# Reading the interface between a minibinder and a HEAT repeat protein

The surface this binder covers is a stretch of helices and connecting loops, where acidic side chains lie among tyrosines, leucines and isoleucines. It belongs to a HEAT repeat protein from Thermodesulfobacteriota, and its partner is an 88-residue minibinder.

Target sequence: MLDNKALLRRLGVAMMIFFVFPTYMCSTRSMTPEEANRILNLFYLDNVPEPINDRHIVDAGRAIVPYLTKEVQRRDMPKRGYAILALGKIGDRRALPVLIQILEDRTELIYFREDALRAIWHIDRQLGEKFAEMLGEENPDSIDIIKLLRNGQI

Starting binder: MEKLKKLIKKSKKVKTEDSSLEVYAPKGVTDKQAENAAYRANRLFGGKYPGAIVRIRPSAKNPKGRLIVTFYDPKTGEILAEKSFKVQ

Predicted starting complex, target first:
């Protein structure tokens, strides 16, 4: 790298092409239903405490989001609250419709609605602020979690 | 610690999905109600009390409408944190 500018441009273009193509292809790659089910079963069987109790589904990343968003719609899903929070940690905006549906549904248990708020907040702060105001007005007990979100403590 | 053991002896151990907490509630509180309340409290506390003993009880002021959730140190029996929530 003695002529830094010329060499870095050639290496930069080549690395950019290789880095972009493999990374882009990997980040859009579909996960099979069989792999998603295997990862979900690992999550269900895992017996570790917060904050790593969702490690299997969070480590799966964006590829599991179509399966995870479908699964969290089940009211009887095991570890449902942790799965909702994991969608927030993954940070994929494709989760927002299901998270908003859970948050706005007054027939949902309030702790699932609060978990949905936390997930929305992590994915899109502006939406999170809007829904926090709504939830806090509807349910005064939720004000404590909203304060923690605003303070950056969770 | 003797005080905590006496308090939880009158209660049932609640089935929960959170392996880090040991939850107790009186017979009039369902496992789902107790898990909901313990779960909400643990989220507020940032999970910083792993292994805590959690006691659920109806609020004296509103026993049908509110639950009190108390986290105890499993070694000393000291109160670590406490919150109340509307019954779900």
């Amino acid at each position: 790298m003695l002529d830094n500018k010329a060499l870095l441009r050639r290496l930069g273009v080549a690395m950019m092409i290789f880095f972009v193509f493999p990374t882009y292809m990997c980040s859009t790659r579909s996960m099979t239903p069989e792999e998603a089910n295997r990862i979900l079963n690992l999550f269900y069987l895992d017996n570790v405490p917060e904050p790593i109790n969702d490690r299997h589904i969070v480590d799966a990343g964006r590829a599991i989001v179509p399966y995870l968003t479908k699964e969290v719609q089940r009211r009887d899903m095991p570890k449902r609250g942790y799965a909702i929070l994991a969608l927030g940690k993954i940070g994929d905006r494709r989760a927002l419709p299901v998270l908003i549906q859970i948050l706005e549904d007054r027939t949902e248990l309030i702790y699932f609605r609060e978990d949905a708020l936390r997930a929305i907040w992590h994915i899109d702060r502006q939406l999170g602020e809007k829904f926090a105001e709504m939830l806090g007005e509807e349910n005064p007990d939720s004000i404590d979690i909203i304060k923690l979100l605003r303070n950056g403590q969770i | 610690m003797e005080k905590l053991k006496k308090l939880i002896k009158k209660s049932k151990k609640v089935k929960t999905e959170d392996s880090s907490l040991e939850v107790y509630a009186p017979k009039g509180v369902t496992d789902k109600q107790a898990e909901n309340a313990a779960y909400r409290a643990n989220r507020l506390f940032g999970g910083k009390y792993p292994g805590a003993i959690v006691r659920i009880r109806p609020s004296a002021k509103n026993p049908k409408g509110r639950l009190i959730v108390t986290f105890y140190d499993p070694k000393t029996g000291e109160i670590l944190a406490e919150k109340s929530f509307k019954v779900q």

Every structure and every effect on binding described here is computed, not measured. Each round makes one or more replacements in the parent, meaning the best binder design up to that point.

## The periphery and the charged center

Round 1. Should K12R go into affinity maturation?

Prediction: Optional; binding seems unaffected. Binder position 12 lies in a loop, where neither lysine nor arginine keeps a lasting contact with the target. The replacement also conserves the positive charge, so there is probably little for the interface to sense. The parent keeps K12.

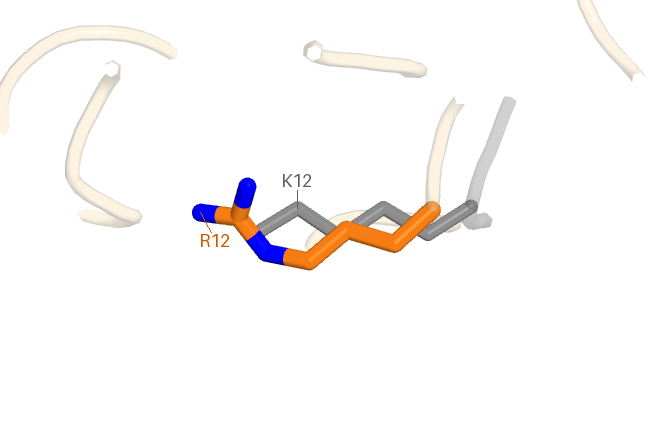
K12R, with the old side chain in gray and the new one in orange; target residues, blue in other close-ups, are too distant to appear. In every panel, a dashed line is a polar contact in that particular model; the text counts only contacts that most of the models share.

Round 2. Is binding preserved in the R66L variant?

Prediction: No, it is reduced. R66, on the binder's third strand, forms a salt bridge with target D141, while the shorter, uncharged leucine finds no regular partner. Binder K86 settles against D141, and binder Q88 loses its hydrogen bond to the backbone of target I110. The new packing apparently cannot make up for these losses, and R66 stays.

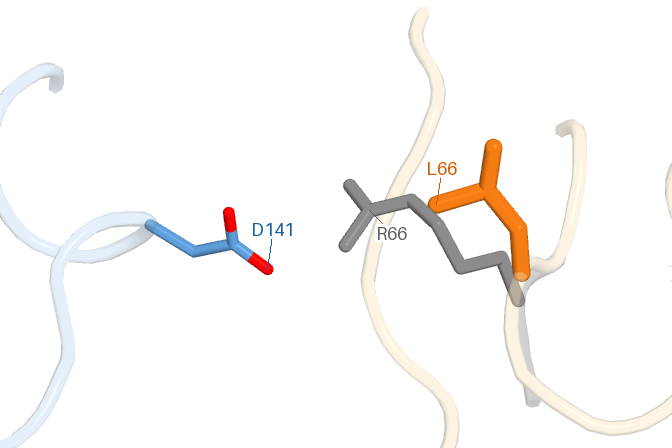
R66L beside target D141.

Round 3. Up, down or flat: how does R43Y affect binding?

Prediction: Sharply down. From the binder's second helix, R43 lies against target Y82, L85 and D115 and forms a salt bridge with D115, despite the nearby positive charge of target R118. With tyrosine, the binder cannot be placed reliably on the target. A rigid, neutral ring is plausibly a poor substitute for a flexible chain with a charged tip.

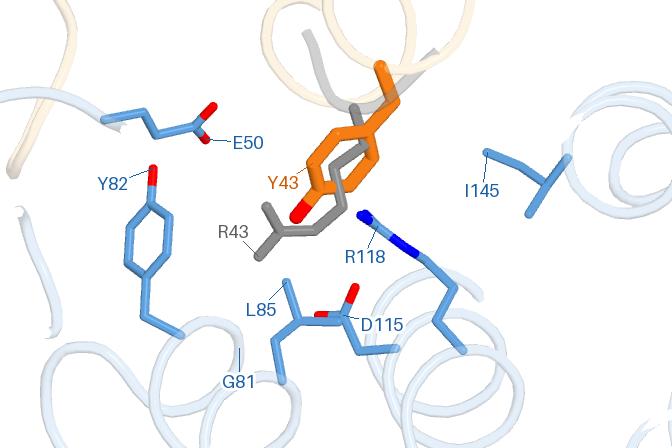
R43Y among target residues including Y82, L85, D115 and R118.

Round 4. Does combining E17D and K83Y damage binding?

Prediction: It does; binding suffers badly. In the parent, loop residue E17 hydrogen-bonds to the backbone of target K79, and K83 on the fourth strand pairs its charge with target D144. Neither the shorter aspartate nor the neutral tyrosine holds on to the target. New hydrogen bonds from binder N42 and R43 do not rescue the variant, and the cost cannot be divided between the replacements.

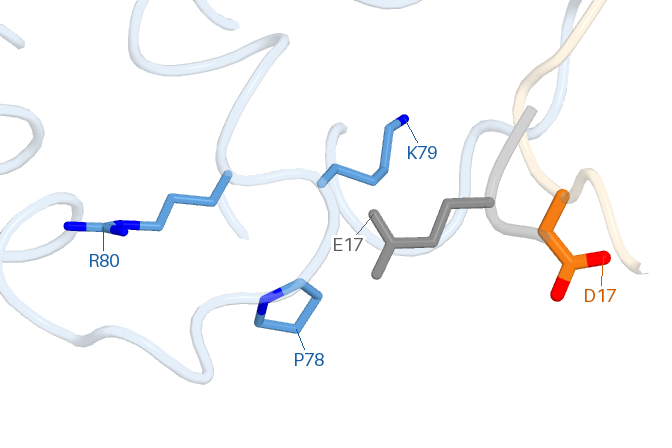
E17D near target P78, K79 and R80.

Round 5. Is binding preserved, improved or reduced following E17Y with R43V?

Prediction: Reduced. The binder's new tyrosine only grazes target P78 and K79, without the glutamate's hydrogen bond. Its short, nonpolar valine gives up the salt bridge to target D115 and the packing against Y82 and L85. Either replacement could be responsible, and the starting design remains the parent.

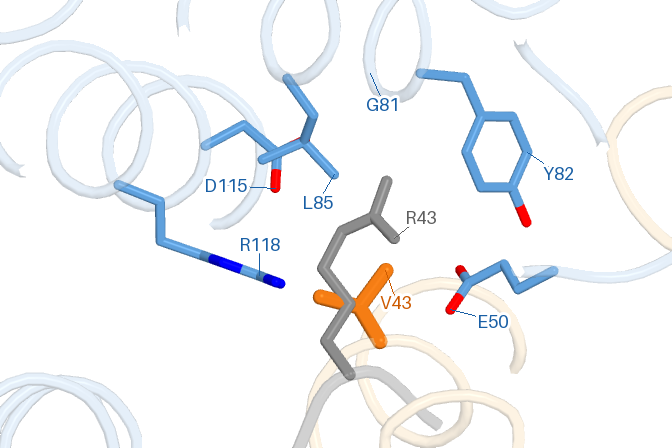
R43V facing target E50, Y82, L85, D115 and R118.

## The loops, the chain end and the third strand

Round 6. Should I79K go into affinity maturation?

Prediction: Yes; it seems to boost binding. Neither side chain at this binder loop position engages the target consistently, so direct contacts do not explain the result. Elsewhere, binder D18 gains a hydrogen bond to target N53 and binder S20 gains one to the backbone of target E50, while binder S19 loses one to target N47. The effect may be indirect. I79K joins the parent.

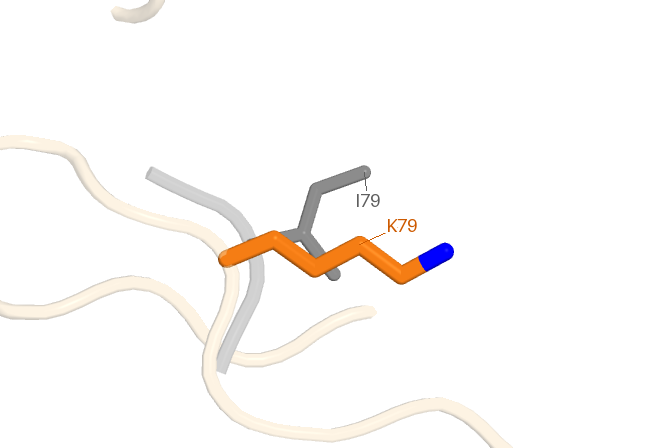
I79K on the binder, with no target residue near enough to draw.

Round 7. Is binding preserved in the variant carrying S19Y and Q88L?

Prediction: No, it is greatly reduced. Binder loop residue S19 hydrogen-bonds through its backbone to target N47, which the tyrosine merely brushes. At the binder's C-terminus, leucine still rests on target I110 but loses glutamine's contact with L109 and its hydrogen bond to the I110 backbone. Lost polar contacts at either site may contribute, and both replacements are dropped.

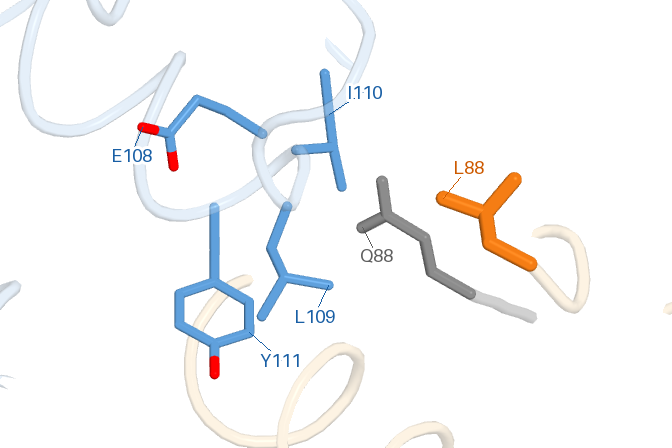
Q88L alongside target E108, L109, I110 and Y111.

Round 8. Does R66K send binding up, send it down or leave it flat?

Prediction: Down, by a wide margin. Lysine keeps the positive charge on the binder's third strand, yet the salt bridge to target D141 disappears. Binder E17 and D18 also lose contacts, although the second helix gains some. Taken with R66L, this suggests that the site needs arginine's reach and broad guanidinium group.

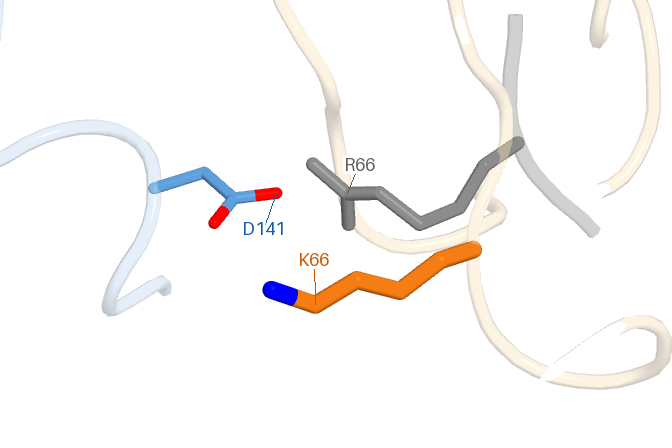
R66K next to target D141.

Round 9. Do S19N and P50S together damage binding?

Prediction: They don't; binding improves. Both lie in binder loops. Asparagine hydrogen-bonds to the backbone of target N47, whereas S19 uses its own backbone to reach that residue. The new serine lightly touches target P49 and E50, where proline has no lasting contact. Small polar side chains may suit this target loop, though neither replacement is tested alone. Both enter the parent.

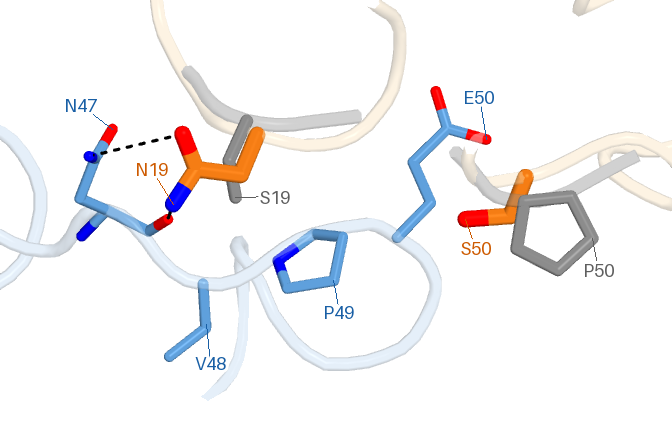
S19N and P50S by target N47, V48, P49 and E50.

Round 10. Is binding preserved, improved or reduced following E17A?

Prediction: Improved. The binder's glutamate leans on target K79 and hydrogen-bonds to its backbone; with alanine, the two backbones bond directly. Neighboring binder D18 trades hydrogen bonds with target N53 and Y82 for bonds to the backbone of R80 and G81, while binder N19 releases its bond to target N47. Removing the glutamate seems to let the loop settle differently. E17A is carried forward.

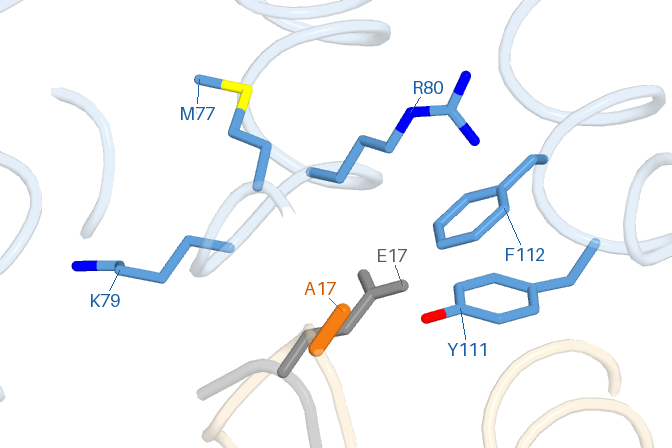
E17A near target M77, K79, R80, Y111 and F112, with the old binder laid onto the new pose.

## The second helix and the strands

Round 11. Should R43E and R66E go into affinity maturation together?

Prediction: No; they seem to undermine binding severely. The parent's arginines pair with target D115 and D141, respectively. With glutamates in their place, no dependable arrangement of the complex emerges. Repulsion between acidic side chains is a likely cause, though the share of each replacement is unknown.

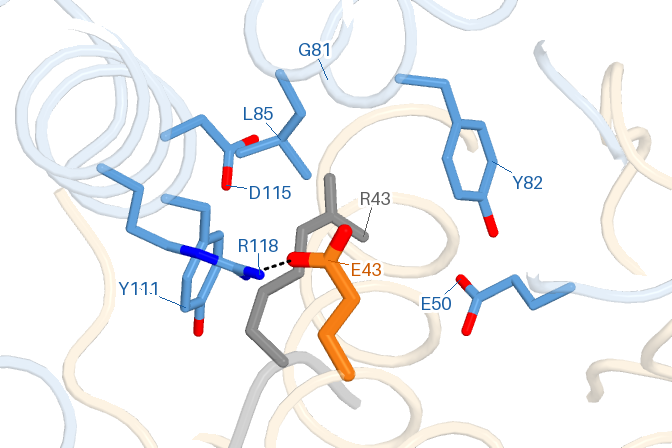
R43E amid target residues including L85, Y111, D115 and R118.

Round 12. Is binding preserved in the R43N variant?

Prediction: No, it is reduced. From the binder's helix, asparagine hydrogen-bonds to target D115 and R118 and removes the positive charge beside R118. However, it gives up the D115 salt bridge and the packing against target L85 and Y111. Arginine's length and charge together appear to outweigh any repulsion, so R43 stays.

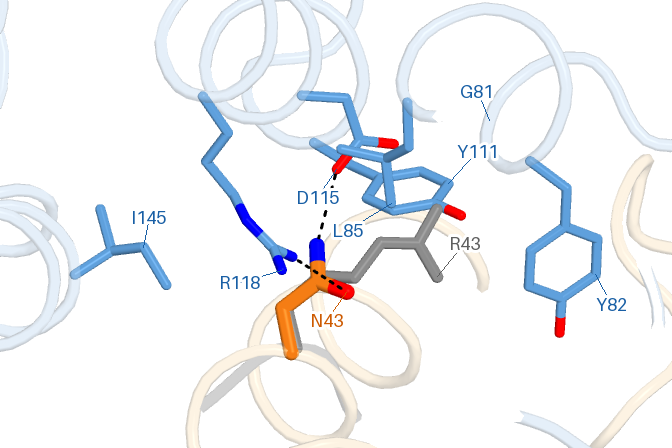
R43N with target L85, Y111, D115 and R118 among its neighbors.

Round 13. Up, down or flat: what does F85L do to binding?

Prediction: Steeply down. F85, on the binder's fourth strand, rests against target D141, which the smaller leucine hardly reaches. Binder D18, S20 and Q88 also lose hydrogen bonds to the target. The aromatic ring may help set the binder's overall fit, since the local contact alone seems too modest to explain so large a drop.

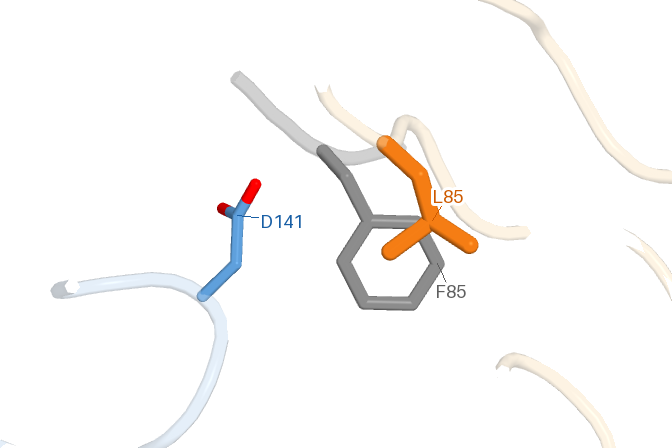
F85L opposite target D141.

Round 14. Does N36F damage binding?

Prediction: It does; binding suffers. N36, on the binder's second helix, hydrogen-bonds to the backbone of target I110 and Y111. Phenylalanine nestles against target L109, Y111 and F112, but its ring cannot supply those bonds. Binder A17 and D18 also lose their hold on target K79, with D18 finding other partners. Even this hydrophobic patch seems to favor a polar partner for its backbone, and N36 remains.

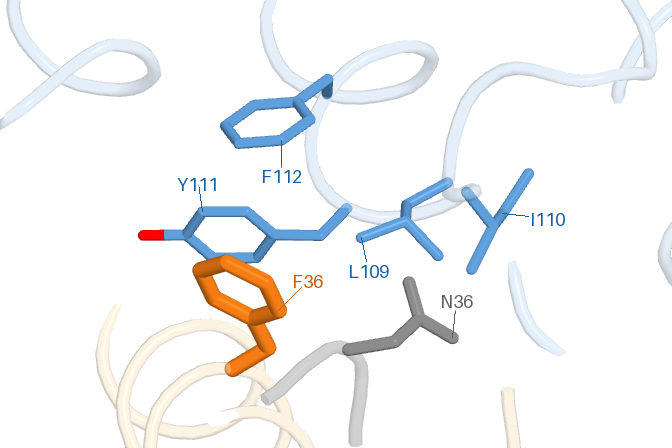
N36F against target L109, I110, Y111 and F112.

## The loop beside target K79

Round 15. Is binding preserved, improved or reduced following A17M?

Prediction: Preserved. Methionine keeps the binder loop's backbone bond to target K79 and adds packing against target D76 and F112, while binder D18 and Q88 gain some contacts and lose others. The backbone bond, shared by alanine and methionine, may matter more than the added bulk. The parent keeps A17.

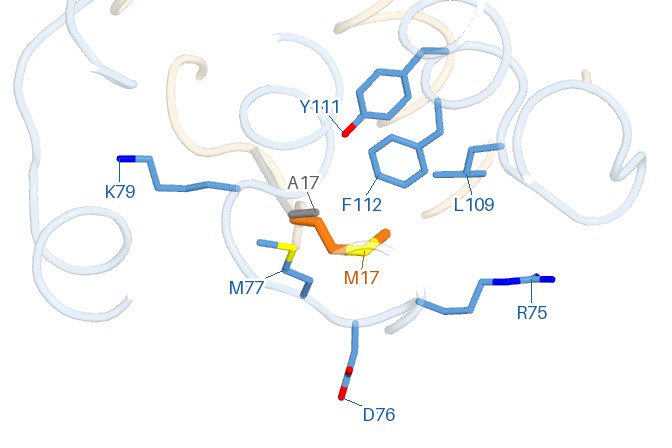
A17M among target residues including D76, K79 and F112.

Round 16. Should D18I go into affinity maturation?

Prediction: No; it seems to weaken binding greatly. Binder D18 tucks against target K79, G81 and Y82 and hydrogen-bonds to the backbone from R80 to Y82, despite the like charge of target D115 nearby. Isoleucine only skims Y82, and binder A17 loses its backbone bond too. Aspartate probably suits the site because it can accept hydrogen bonds from backbone amides at the start of a helix, which a hydrocarbon side chain cannot.

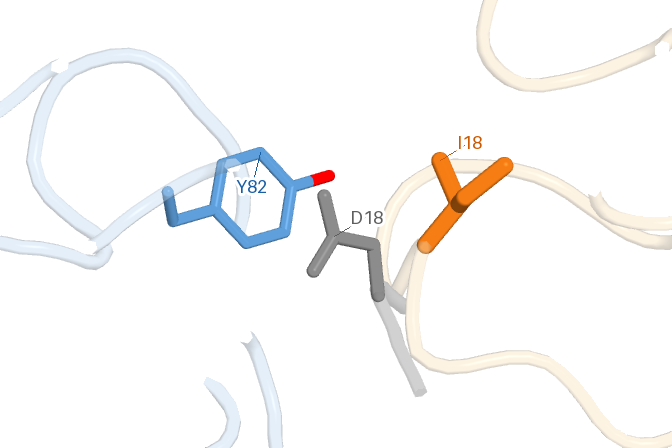
D18I beside target Y82, with the old binder superimposed on the new pose.

## The whole interface

The best design overall comes from round 10 and carries E17A, S19N, P50S and I79K. It is predicted to bind far better than the starting design, and its interface is modelled with confidence.

Final binder: MEKLKKLIKKSKKVKTADNSLEVYAPKGVTDKQAENAAYRANRLFGGKYSGAIVRIRPSAKNPKGRLIVTFYDPKTGEKLAEKSFKVQ

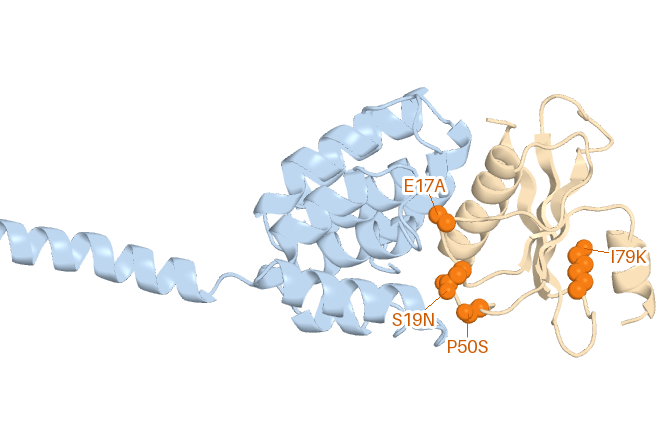
The final complex, with the target pale blue, the binder pale orange and side chains that differ from the start as orange spheres.

What does this target want from a binder?

The predictions favor arginine at binder positions 43 and 66, paired with target D115 and D141, and a phenylalanine at 85 resting against D141. They also favor polar side chains that meet the target's backbone: aspartate at 18 for target R80 to Y82, and asparagine at 36 for target I110 and Y111. At binder position 17, alanine and methionine both allow a backbone bond to target K79.

Lysine at binder position 79 is favored without an evident direct contact. Support for binder N19, S50, K83 and Q88 is less certain, because each is changed only alongside another residue. Binder Y39, R40 and L44 add packing in the model but are never varied.

The predictions argue against removing or reversing the arginines' charges, exchanging R66 even for lysine, shrinking F85 to leucine, and putting hydrophobic side chains where polar ones hydrogen-bond to the target's backbone.